The target was a type II toxin-antitoxin system RelE/ParE family toxin from Bacillaceae, possibly a single domain of it.

Target sequence: MHYASEDHSRILLSEEFCVSPQKDKRLGRDEDLLERIASSLDSLDDFGTDKNYYPAGNLEPKGDGWWCLRIRHKNNYWRILFRKVDLKNYGIINIFLKKENKISKRDWDTAKRIAKREGWL

Starting nanobody binder, numbered sequentially along the chain: EVQLVESGGGVVQPGGSLRLSCVASRITYGLPLMAWYRQTPGNQRDWLATIAYLGDADYADSVKGRFTVSRDNAKNTVYLQMNSLRPEDTALYYCRDLLFRYWGQGTLVTVSS

The two are predicted to dock like this:
């Protein structure tokens, strides 16, 4: 178990993900939310897309090489979209809040633009 | 393993200034969110400032206007510029990677006559 992994060598972060705390201050101020995000990324680094290592519904394939980590925090659903970018590495596309358990067409269009910019398509 | 190493602490007179550095090593990601804390004996660590990847920063009211956080992404380094220091700023100062929850070892700042 790599809950507090010393090295996240399989995780690549998009620029959009890196700037996300500037777009939503909860990502920099809510300690419990940050803990849940960190735990999800630790699991991805350690176990990849093996659903056996994730709570039910928290790792979902979305088709066409897209994947989603779902993070429930209070009454909200946060989503982390990612892709496998090569044999070992995962590209973290973005993080966003959804009150409902659905990813909209706008969210998908945004994710595709980010992935294209990073060269992960 | 990721390591955060603070430096720049020391003894300084009231009204003086210090600049702390925090260097992150063995990083494969961009340090999206970094923070500074301080701790006095017998107390919890107090949040001071947070800095995001492109430099946007937030400060605790107790240090706003006196402390400035900055970063150099090419060096994986964050800084805390502390001005107009007071005896109550005496503490062990820590940097933290908020995304992956690493702590540094701390650097001691003593403000006394």
């Amino acid at each position: 178990m790599h809950y507090a992994s010393e090295d996240h060598s399989r995780i690549l972060l998009s620029e959009e993900f890196c700037v996300s705390p500037q777009k939503d201050k909860r990502l920099g101020r809510d300690e419990d939310l940050l803990e849940r995000i960190a735990s999800s990324l630790d699991s991805l680094d350690d176990f990849g897309t093996d659903k056996n290592y994730y709570p039910a519904g928290n790792l979902e394939p979305k088709g066409d090489g897209w994947w989603c980590l779902r993070i429930r925090h209070k009454n909200n659903y946060w989503r982390i979209l990612f892709r496998k970018v090569d044999l070992k590495n995962y590209g973290i596309i973005n993080i966003f809040l959804k009150k409902e358990n659905k990813i909209s067409k706008r969210d998908w269009d945004t994710a595709k633009r980010i992935a294209k910019r990073e060269g992960w398509l | 393993e990721v390591q955060l190493v603070e430096s720049g602490g020391g003894v300084v007179q009231p009204g003086g200034s210090l600049r702390l550095s925090c260097v992150a090593s063995r990083i494969t990601y961009g340090l999206p969110l970094m923070a500074w804390y301080r701790q006095t004996p017998g107390n919890q660590r107090d949040w001071l400032a947070t800095i995001a990847y492109l430099g946007d920063a937030d400060y605790a009211d107790s240090v706003k206007g006196r402390f400035t956080v900055s970063r150099d992404n090419a060096k994986n380094t964050v800084y805390l510029q502390m001005n107009s220091l007071r005896p109550e700023d005496t503490a062990l100062y820590y940097c933290r990677d908020l995304l992956f929850r690493y702590w540094g070892q701390g650097t001691l700042v003593t403000v006394s006559s």

All structures and binding changes came from a prediction model and its scoring, with nothing measured at the bench.

The first candidate, p.Leu54Ser + p.Leu99Trp, was predicted to weaken binding relative to the starting design, which remained the reference. In the binder's CDR2, Leu54 had rested against target Val19 and Gln22, while in CDR3, Leu99 had met target Phe17 and Leu41. The candidate had no reliable docked structure. Lost nonpolar surface at one site or excess bulk at the other could have been responsible.

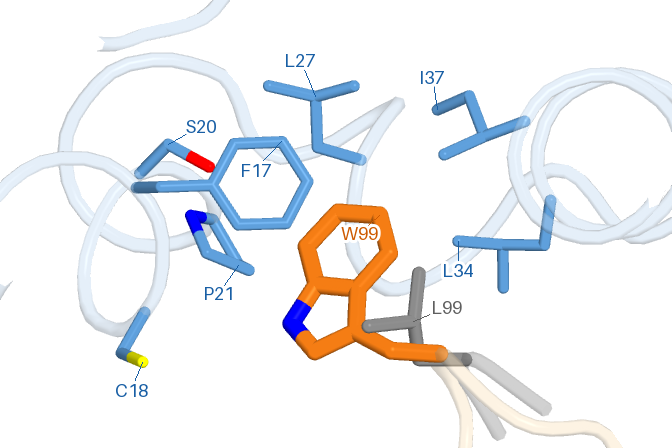
Binder p.Leu99Trp near target Phe17, Leu34 and Ile37, with the old side chain gray, the new one orange and target residues blue. Dashes in these pictures mark polar contacts in a single prediction; only those that persist from model to model count as bonds in the text.

With p.Gly55Tyr in CDR2, predicted affinity was essentially unchanged. Glycine and tyrosine both only grazed target Gln22, so the added ring found little to cover. Binder Arg26 gained a backbone hydrogen bond with target Glu6, and binder Leu33 lost contact with target Leu34. The substitution was not kept.

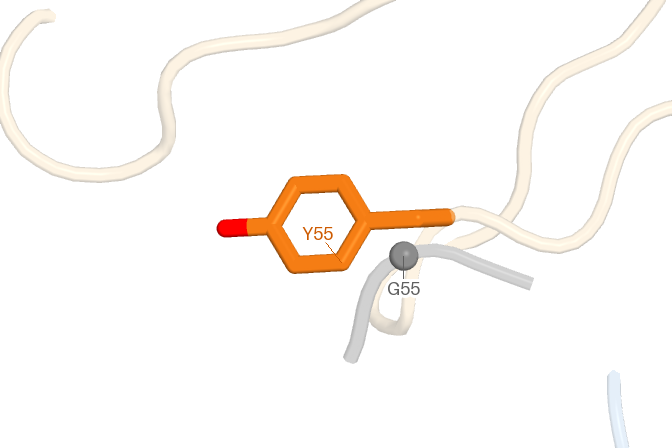
Binder p.Gly55Tyr, with no target residue near enough to draw.

The CDR1 substitution p.Leu33Thr was far inferior by the score. Binder Leu33 had lain against target Pro21, Gly28 and Leu34, and with threonine the model could not place the binder confidently. A shorter side chain bearing a hydroxyl probably suited this nonpolar patch poorly.

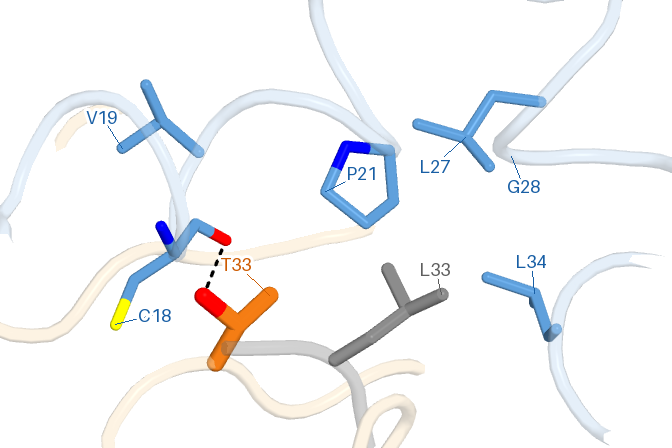
Binder p.Leu33Thr near target Pro21, Gly28 and Leu34.

Predicted affinity fell with p.Gly30Pro + p.Leu33Thr, both in CDR1. Binder Gly30 had only brushed target Leu13, and no dependable binding pose emerged. The drop was milder than with threonine alone, which hinted that proline offset some of the damage, though no contacts could confirm this.

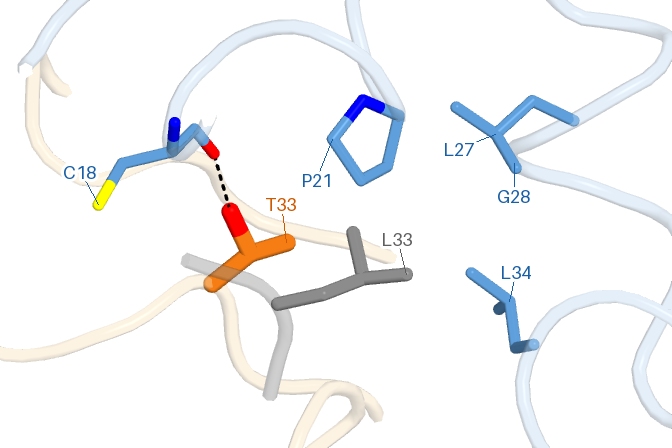
Binder p.Leu33Thr in the double substitution, near target Cys18, Pro21 and Leu34.

Next, p.Tyr53His in CDR2 scored about level with the reference and was set aside. Histidine leaned on target Cys18 just as tyrosine had, suggesting that either flat ring could supply this contact.

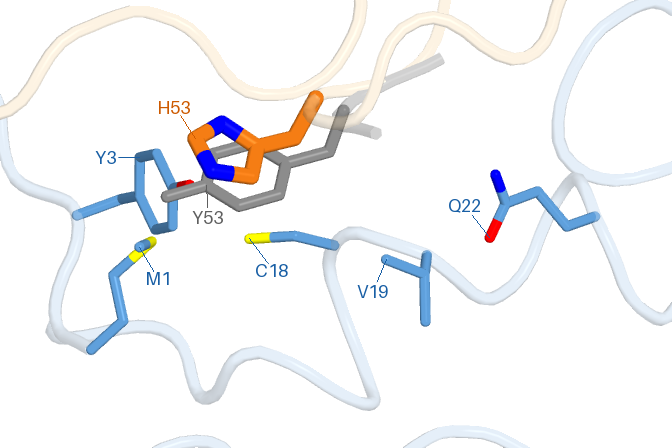
Binder p.Tyr53His near target Cys18, Val19 and Gln22.

The candidate p.Leu33Ile also left predicted binding about the same and was not adopted. Isoleucine made only glancing contact with target Gly28 and Leu34. In CDR3, binder Leu99 picked up target Ile37, while binder Leu98 lost target Leu34. Hydrophobic character and size seemed to matter more at position 33 than an exact fit.

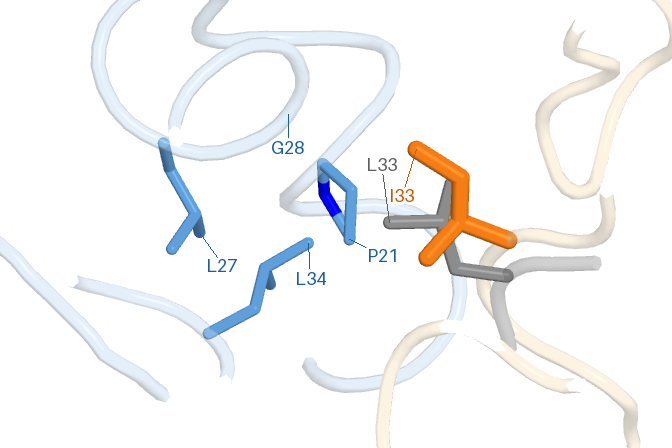
Binder p.Leu33Ile near target Pro21, Gly28 and Leu34.

Predicted affinity fell sharply with p.Leu33Arg, and the docking became uncertain. Arginine brought a long, charged side chain to the site that leucine had occupied beside target Pro21, Gly28 and Leu34. Burying a charge without a partner is costly, and together with the threonine result this suggested that the patch disfavored polar groups.

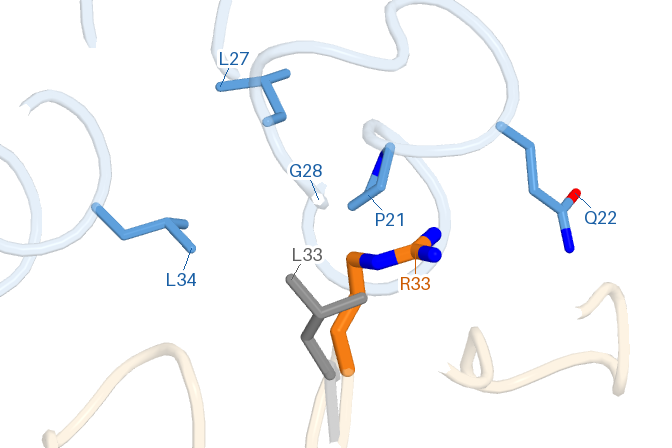
Binder p.Leu33Arg near target Pro21, Gly28 and Leu34.

The CDR1 substitution p.Ile27Phe was superior by the score, and this candidate became the reference. Neither side chain touched the target consistently, and two contacts disappeared: binder Leu98 with target Leu34, and binder Arg101 with target Ala38. The contacts therefore did not explain the gain, although the ring may have helped shape the loop.

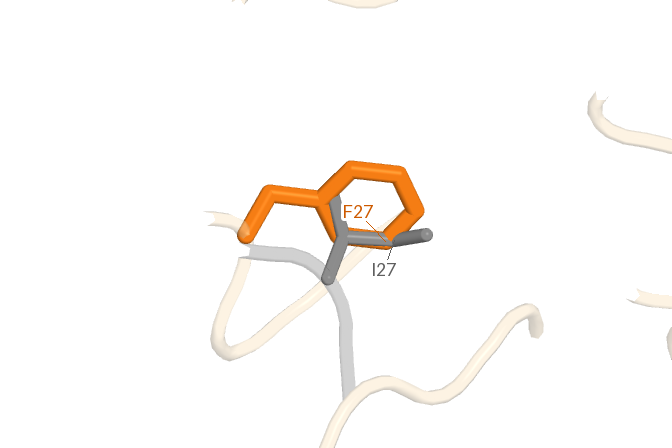
Binder p.Ile27Phe, with no target residue in drawing range.

Against this new reference, p.Gly30Glu + p.Asp58Thr was predicted to weaken binding greatly. Binder Gly30 had skimmed target Cys18, and Asp58 in CDR2 had formed a salt bridge with target Arg29. The candidate could not be docked with confidence. It both added a charge to CDR1 and removed the acidic partner of Arg29, and either change might have hurt.

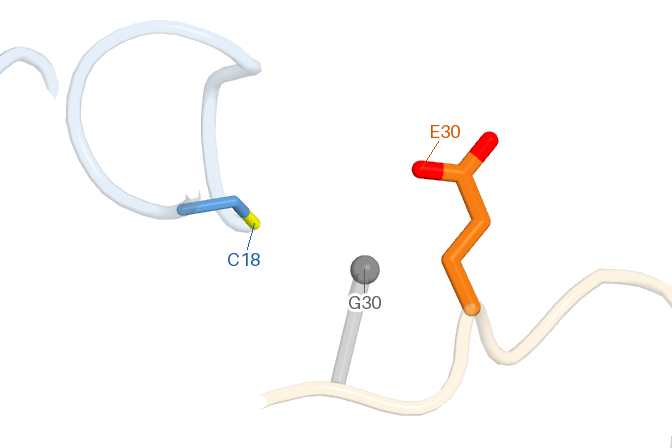
Binder p.Gly30Glu near target Cys18, with the candidate overlaid on the earlier design's pose.

Predicted affinity rose with p.Gly30Pro + p.Pro32Ile, and both CDR1 substitutions were carried forward. Binder Pro30 settled against target His2 and Cys18, where glycine had offered almost nothing. Binder Ile32 kept the old proline's contacts with target Cys18 and Pro21 and also reached Phe17. In CDR3, binder Tyr102 gained a hydrogen bond to target Asp7. Fuller nonpolar coverage around Cys18 was a plausible cause, but the credit belonged to the pair.

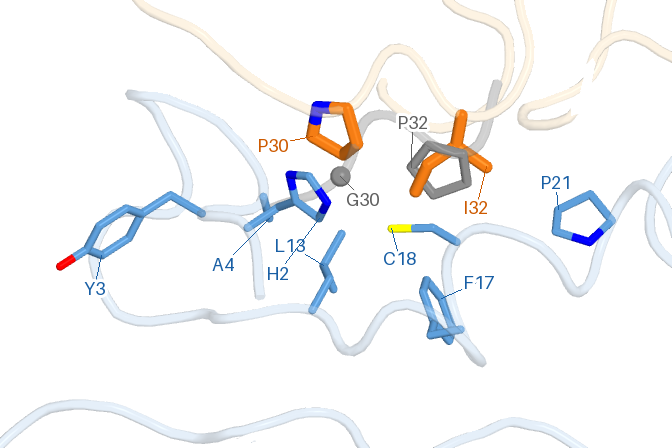
Binder p.Gly30Pro + p.Pro32Ile near target His2, Phe17, Cys18 and Pro21.

Between those two positions, p.Leu31Met was predicted to strengthen binding further and joined the reference. Neither leucine nor methionine made a lasting target contact. However, binder Phe27 now met target Tyr3, and binder Tyr102 lay against target Ser5 and Asp7, while binder Leu33 lost target Pro21. The flexible methionine may have acted indirectly, letting the loops fit the target's N-terminal segment more closely.

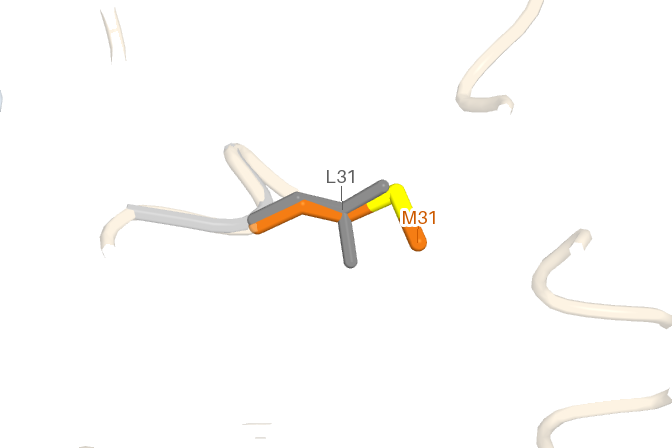
Binder p.Leu31Met, with no target residue close enough to show.

The candidate p.Leu54Phe was far inferior by the score. Phenylalanine retained the contact with target Val19 and the backbone hydrogen bond to Gln22, but no longer packed against Gln22. Binder Tyr53 lost its hold on target Glu15, and binder Phe27 lost target Tyr3. New contacts with target Arg29, Leu34 and Ala38 did not compensate. The rigid ring probably fitted this helix surface less well than leucine and shifted its neighbors.

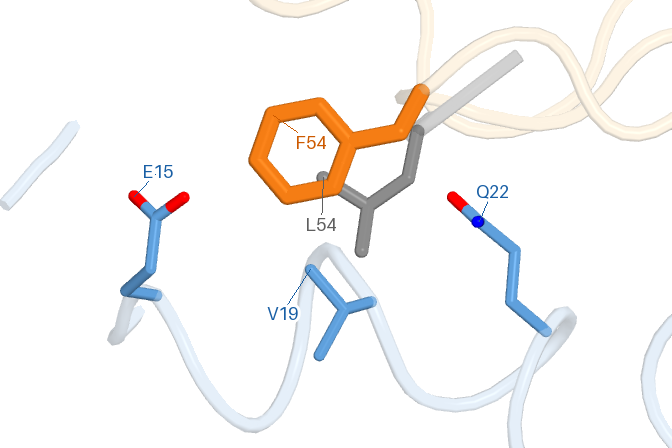
Binder p.Leu54Phe near target Glu15, Val19 and Gln22.

With p.Phe27Ile + p.Leu33Thr, predicted affinity fell steeply. Binder Phe27 had by now been covering target Tyr3, Ser5 and Glu6, and isoleucine kept none of these contacts. Threonine touched target Pro21 in place of Gly28, and binder Tyr53 lost hydrogen bonds to target His2 and Glu15. New salt bridges, from binder Arg26 to target Glu6 and binder Arg96 to target Glu31, did not rescue the candidate. Both incoming residues had been the poorer choice in earlier comparisons, so both may have contributed.

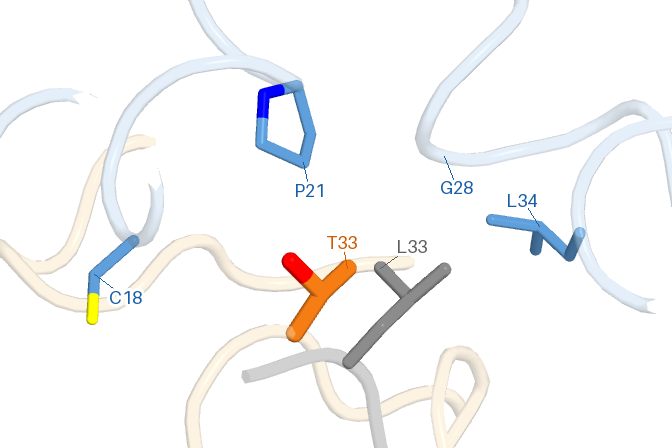
Binder p.Leu33Thr near target Cys18, Pro21, Gly28 and Leu34.

The pair p.Leu54Ser + p.Leu98Val was predicted to weaken binding severely, and gave no trustworthy pose. Binder Leu54 had covered target Val19 and Gln22, whereas Leu98 in CDR3 had scarcely reached target Leu34. That made the small, polar serine the likelier cause, as did its presence in an earlier unfavorable pair, but it was never tested alone.

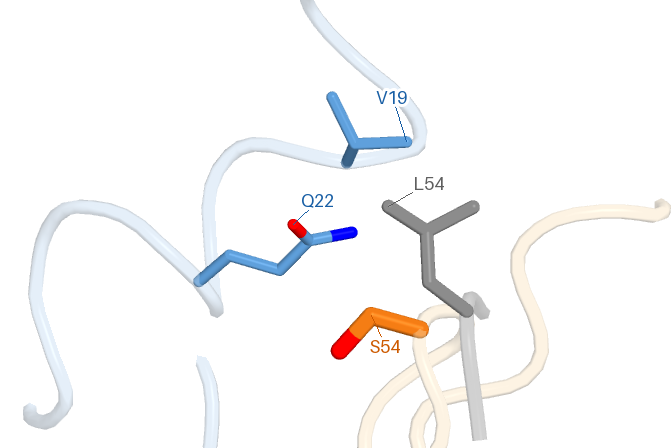
Binder p.Leu54Ser near target Val19 and Gln22.

In CDR2, p.Asp56Ser was inferior to the reference by the score. Serine still touched target Gln22 but lacked the aspartate's hydrogen bond to it. Binder Tyr53 gained a backbone hydrogen bond to Gln22, and contact with target Leu34 passed from binder Leu99 to Leu33. The carboxylate was probably the better partner for the glutamine amide, and its charge may also have suited target Lys25, which it had bridged in the starting design.

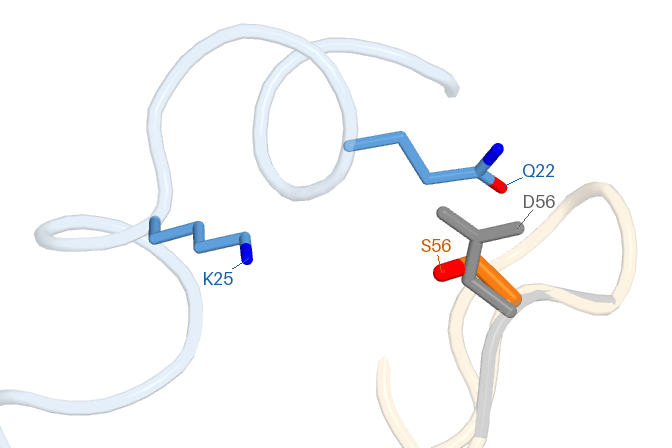
Binder p.Asp56Ser near target Gln22 and Lys25.

Predicted affinity also fell with p.Tyr102Leu in CDR3. Tyrosine had both packed against and hydrogen-bonded to target Ser5 and Asp7, while leucine, with no polar group, made no steady contact. Binder Phe27 lost target Tyr3, Ser5 and Glu6 as well, suggesting that the two aromatic residues held the N-terminal loop together.

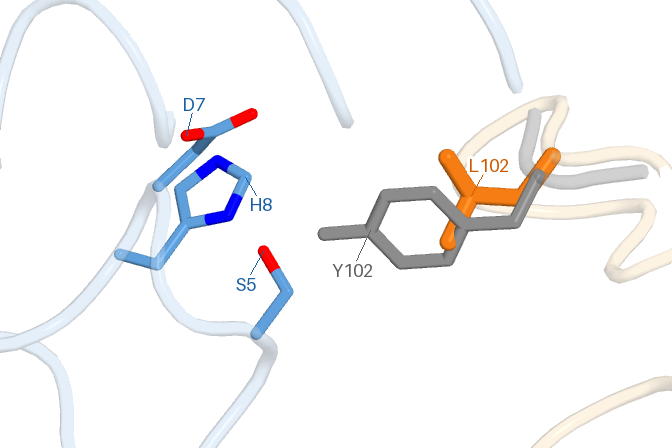
Binder p.Tyr102Leu near target Ser5, Asp7 and His8.

The substitution p.Tyr53Phe made no appreciable difference to predicted binding, and tyrosine stayed. Removing the hydroxyl eliminated hydrogen bonds to target His2 and Glu15, but the ring lay against both, along with Cys18 and Val19. Binder Phe27 also lost target Tyr3 and Ser5. As with histidine earlier, a ring appeared sufficient, perhaps because exposed hydrogen bonds gain little over bonds to water.

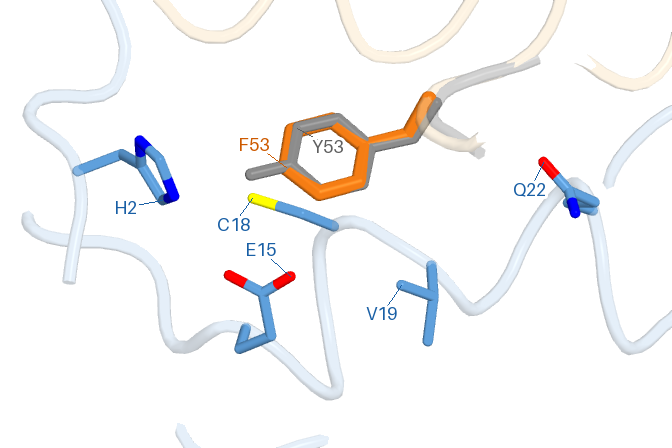
Binder p.Tyr53Phe near target His2, Glu15, Cys18 and Val19.

The candidate p.Pro30Gly + p.Ala52Ser was predicted to weaken binding considerably. Glycine gave up the proline's contacts with target His2 and Cys18, and binder Phe27 came away from target Tyr3, Ser5 and Glu6. In CDR2, Ser52 kept the alanine's contact with target Gln22 and added a hydrogen bond to it. A looser CDR1 could account for the loss, though a cost from the serine could not be excluded.

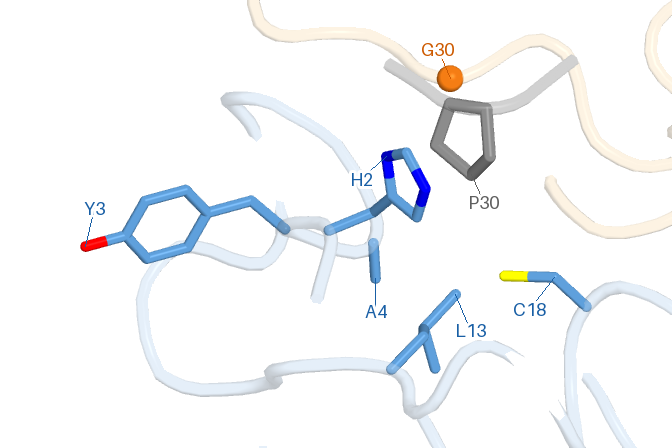
Binder p.Pro30Gly near target His2, Tyr3 and Cys18.

On its own, p.Pro30Ser was inferior by the score. Serine traded the packing on target His2 and Cys18 for a hydrogen bond to the backbone of target Tyr3. Binder Glu1, Arg26 and Thr28 made new contacts with the N-terminal loop, but binder Phe27 again lost all three of its partners there. This comparison isolated the value of proline, which probably both covered Cys18 and stiffened CDR1 so that Phe27 stayed in place.

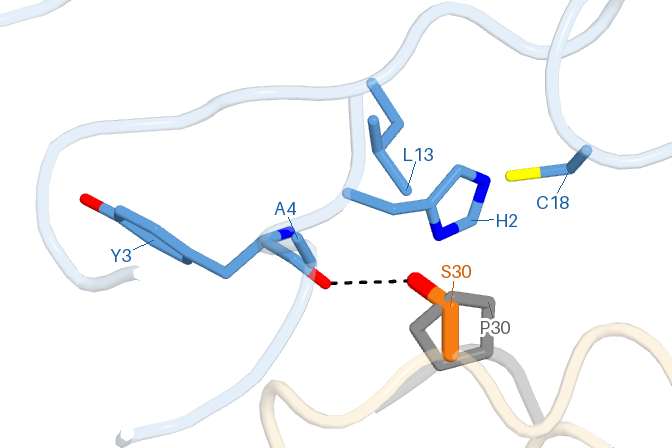
Binder p.Pro30Ser near target His2, Tyr3 and Cys18.

The best design overall carried p.Ile27Phe + p.Gly30Pro + p.Leu31Met + p.Pro32Ile, all in CDR1. It was far superior to the starting design by the score, and its interface was predicted with confidence.

Its sequence was: EVQLVESGGGVVQPGGSLRLSCVASRFTYPMILMAWYRQTPGNQRDWLATIAYLGDADYADSVKGRFTVSRDNAKNTVYLQMNSLRPEDTALYYCRDLLFRYWGQGTLVTVSS

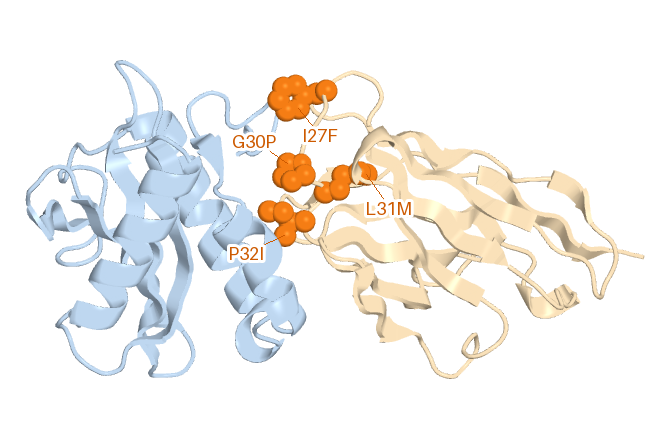
The whole final complex, with the target pale blue, the binder pale orange and side chains that differ from the start as orange spheres.

Taken together, the predictions favored a binder that covered the target's helical face and also held its N-terminal loop. For the helical face, they favored proline at binder position 30 and isoleucine at 32, around target Cys18, and an aliphatic leucine or isoleucine at 33. In CDR2, they favored leucine at 54 against target Val19 and Gln22 and aspartate at 56 as a partner for Gln22, with a choice of rings tolerated at 53. For the N-terminal loop, they favored phenylalanine at binder position 27 and tyrosine at 102, supported indirectly by methionine at 31.

Other binder residues completed the modelled interface without being tested individually: Leu99 and Phe100 supplied hydrophobic contacts to target Leu34, Ile37 and Leu41, while Asp58 and Arg101 formed salt bridges with target Arg29 and Asp42.

The predictions argued against polar or charged side chains at binder position 33, serine at 30 or 56, and leucine at 102. They also disfavored phenylalanine at 54 and, less certainly, serine there. New hydrogen bonds or salt bridges were not enough when they came at the expense of close nonpolar and aromatic packing.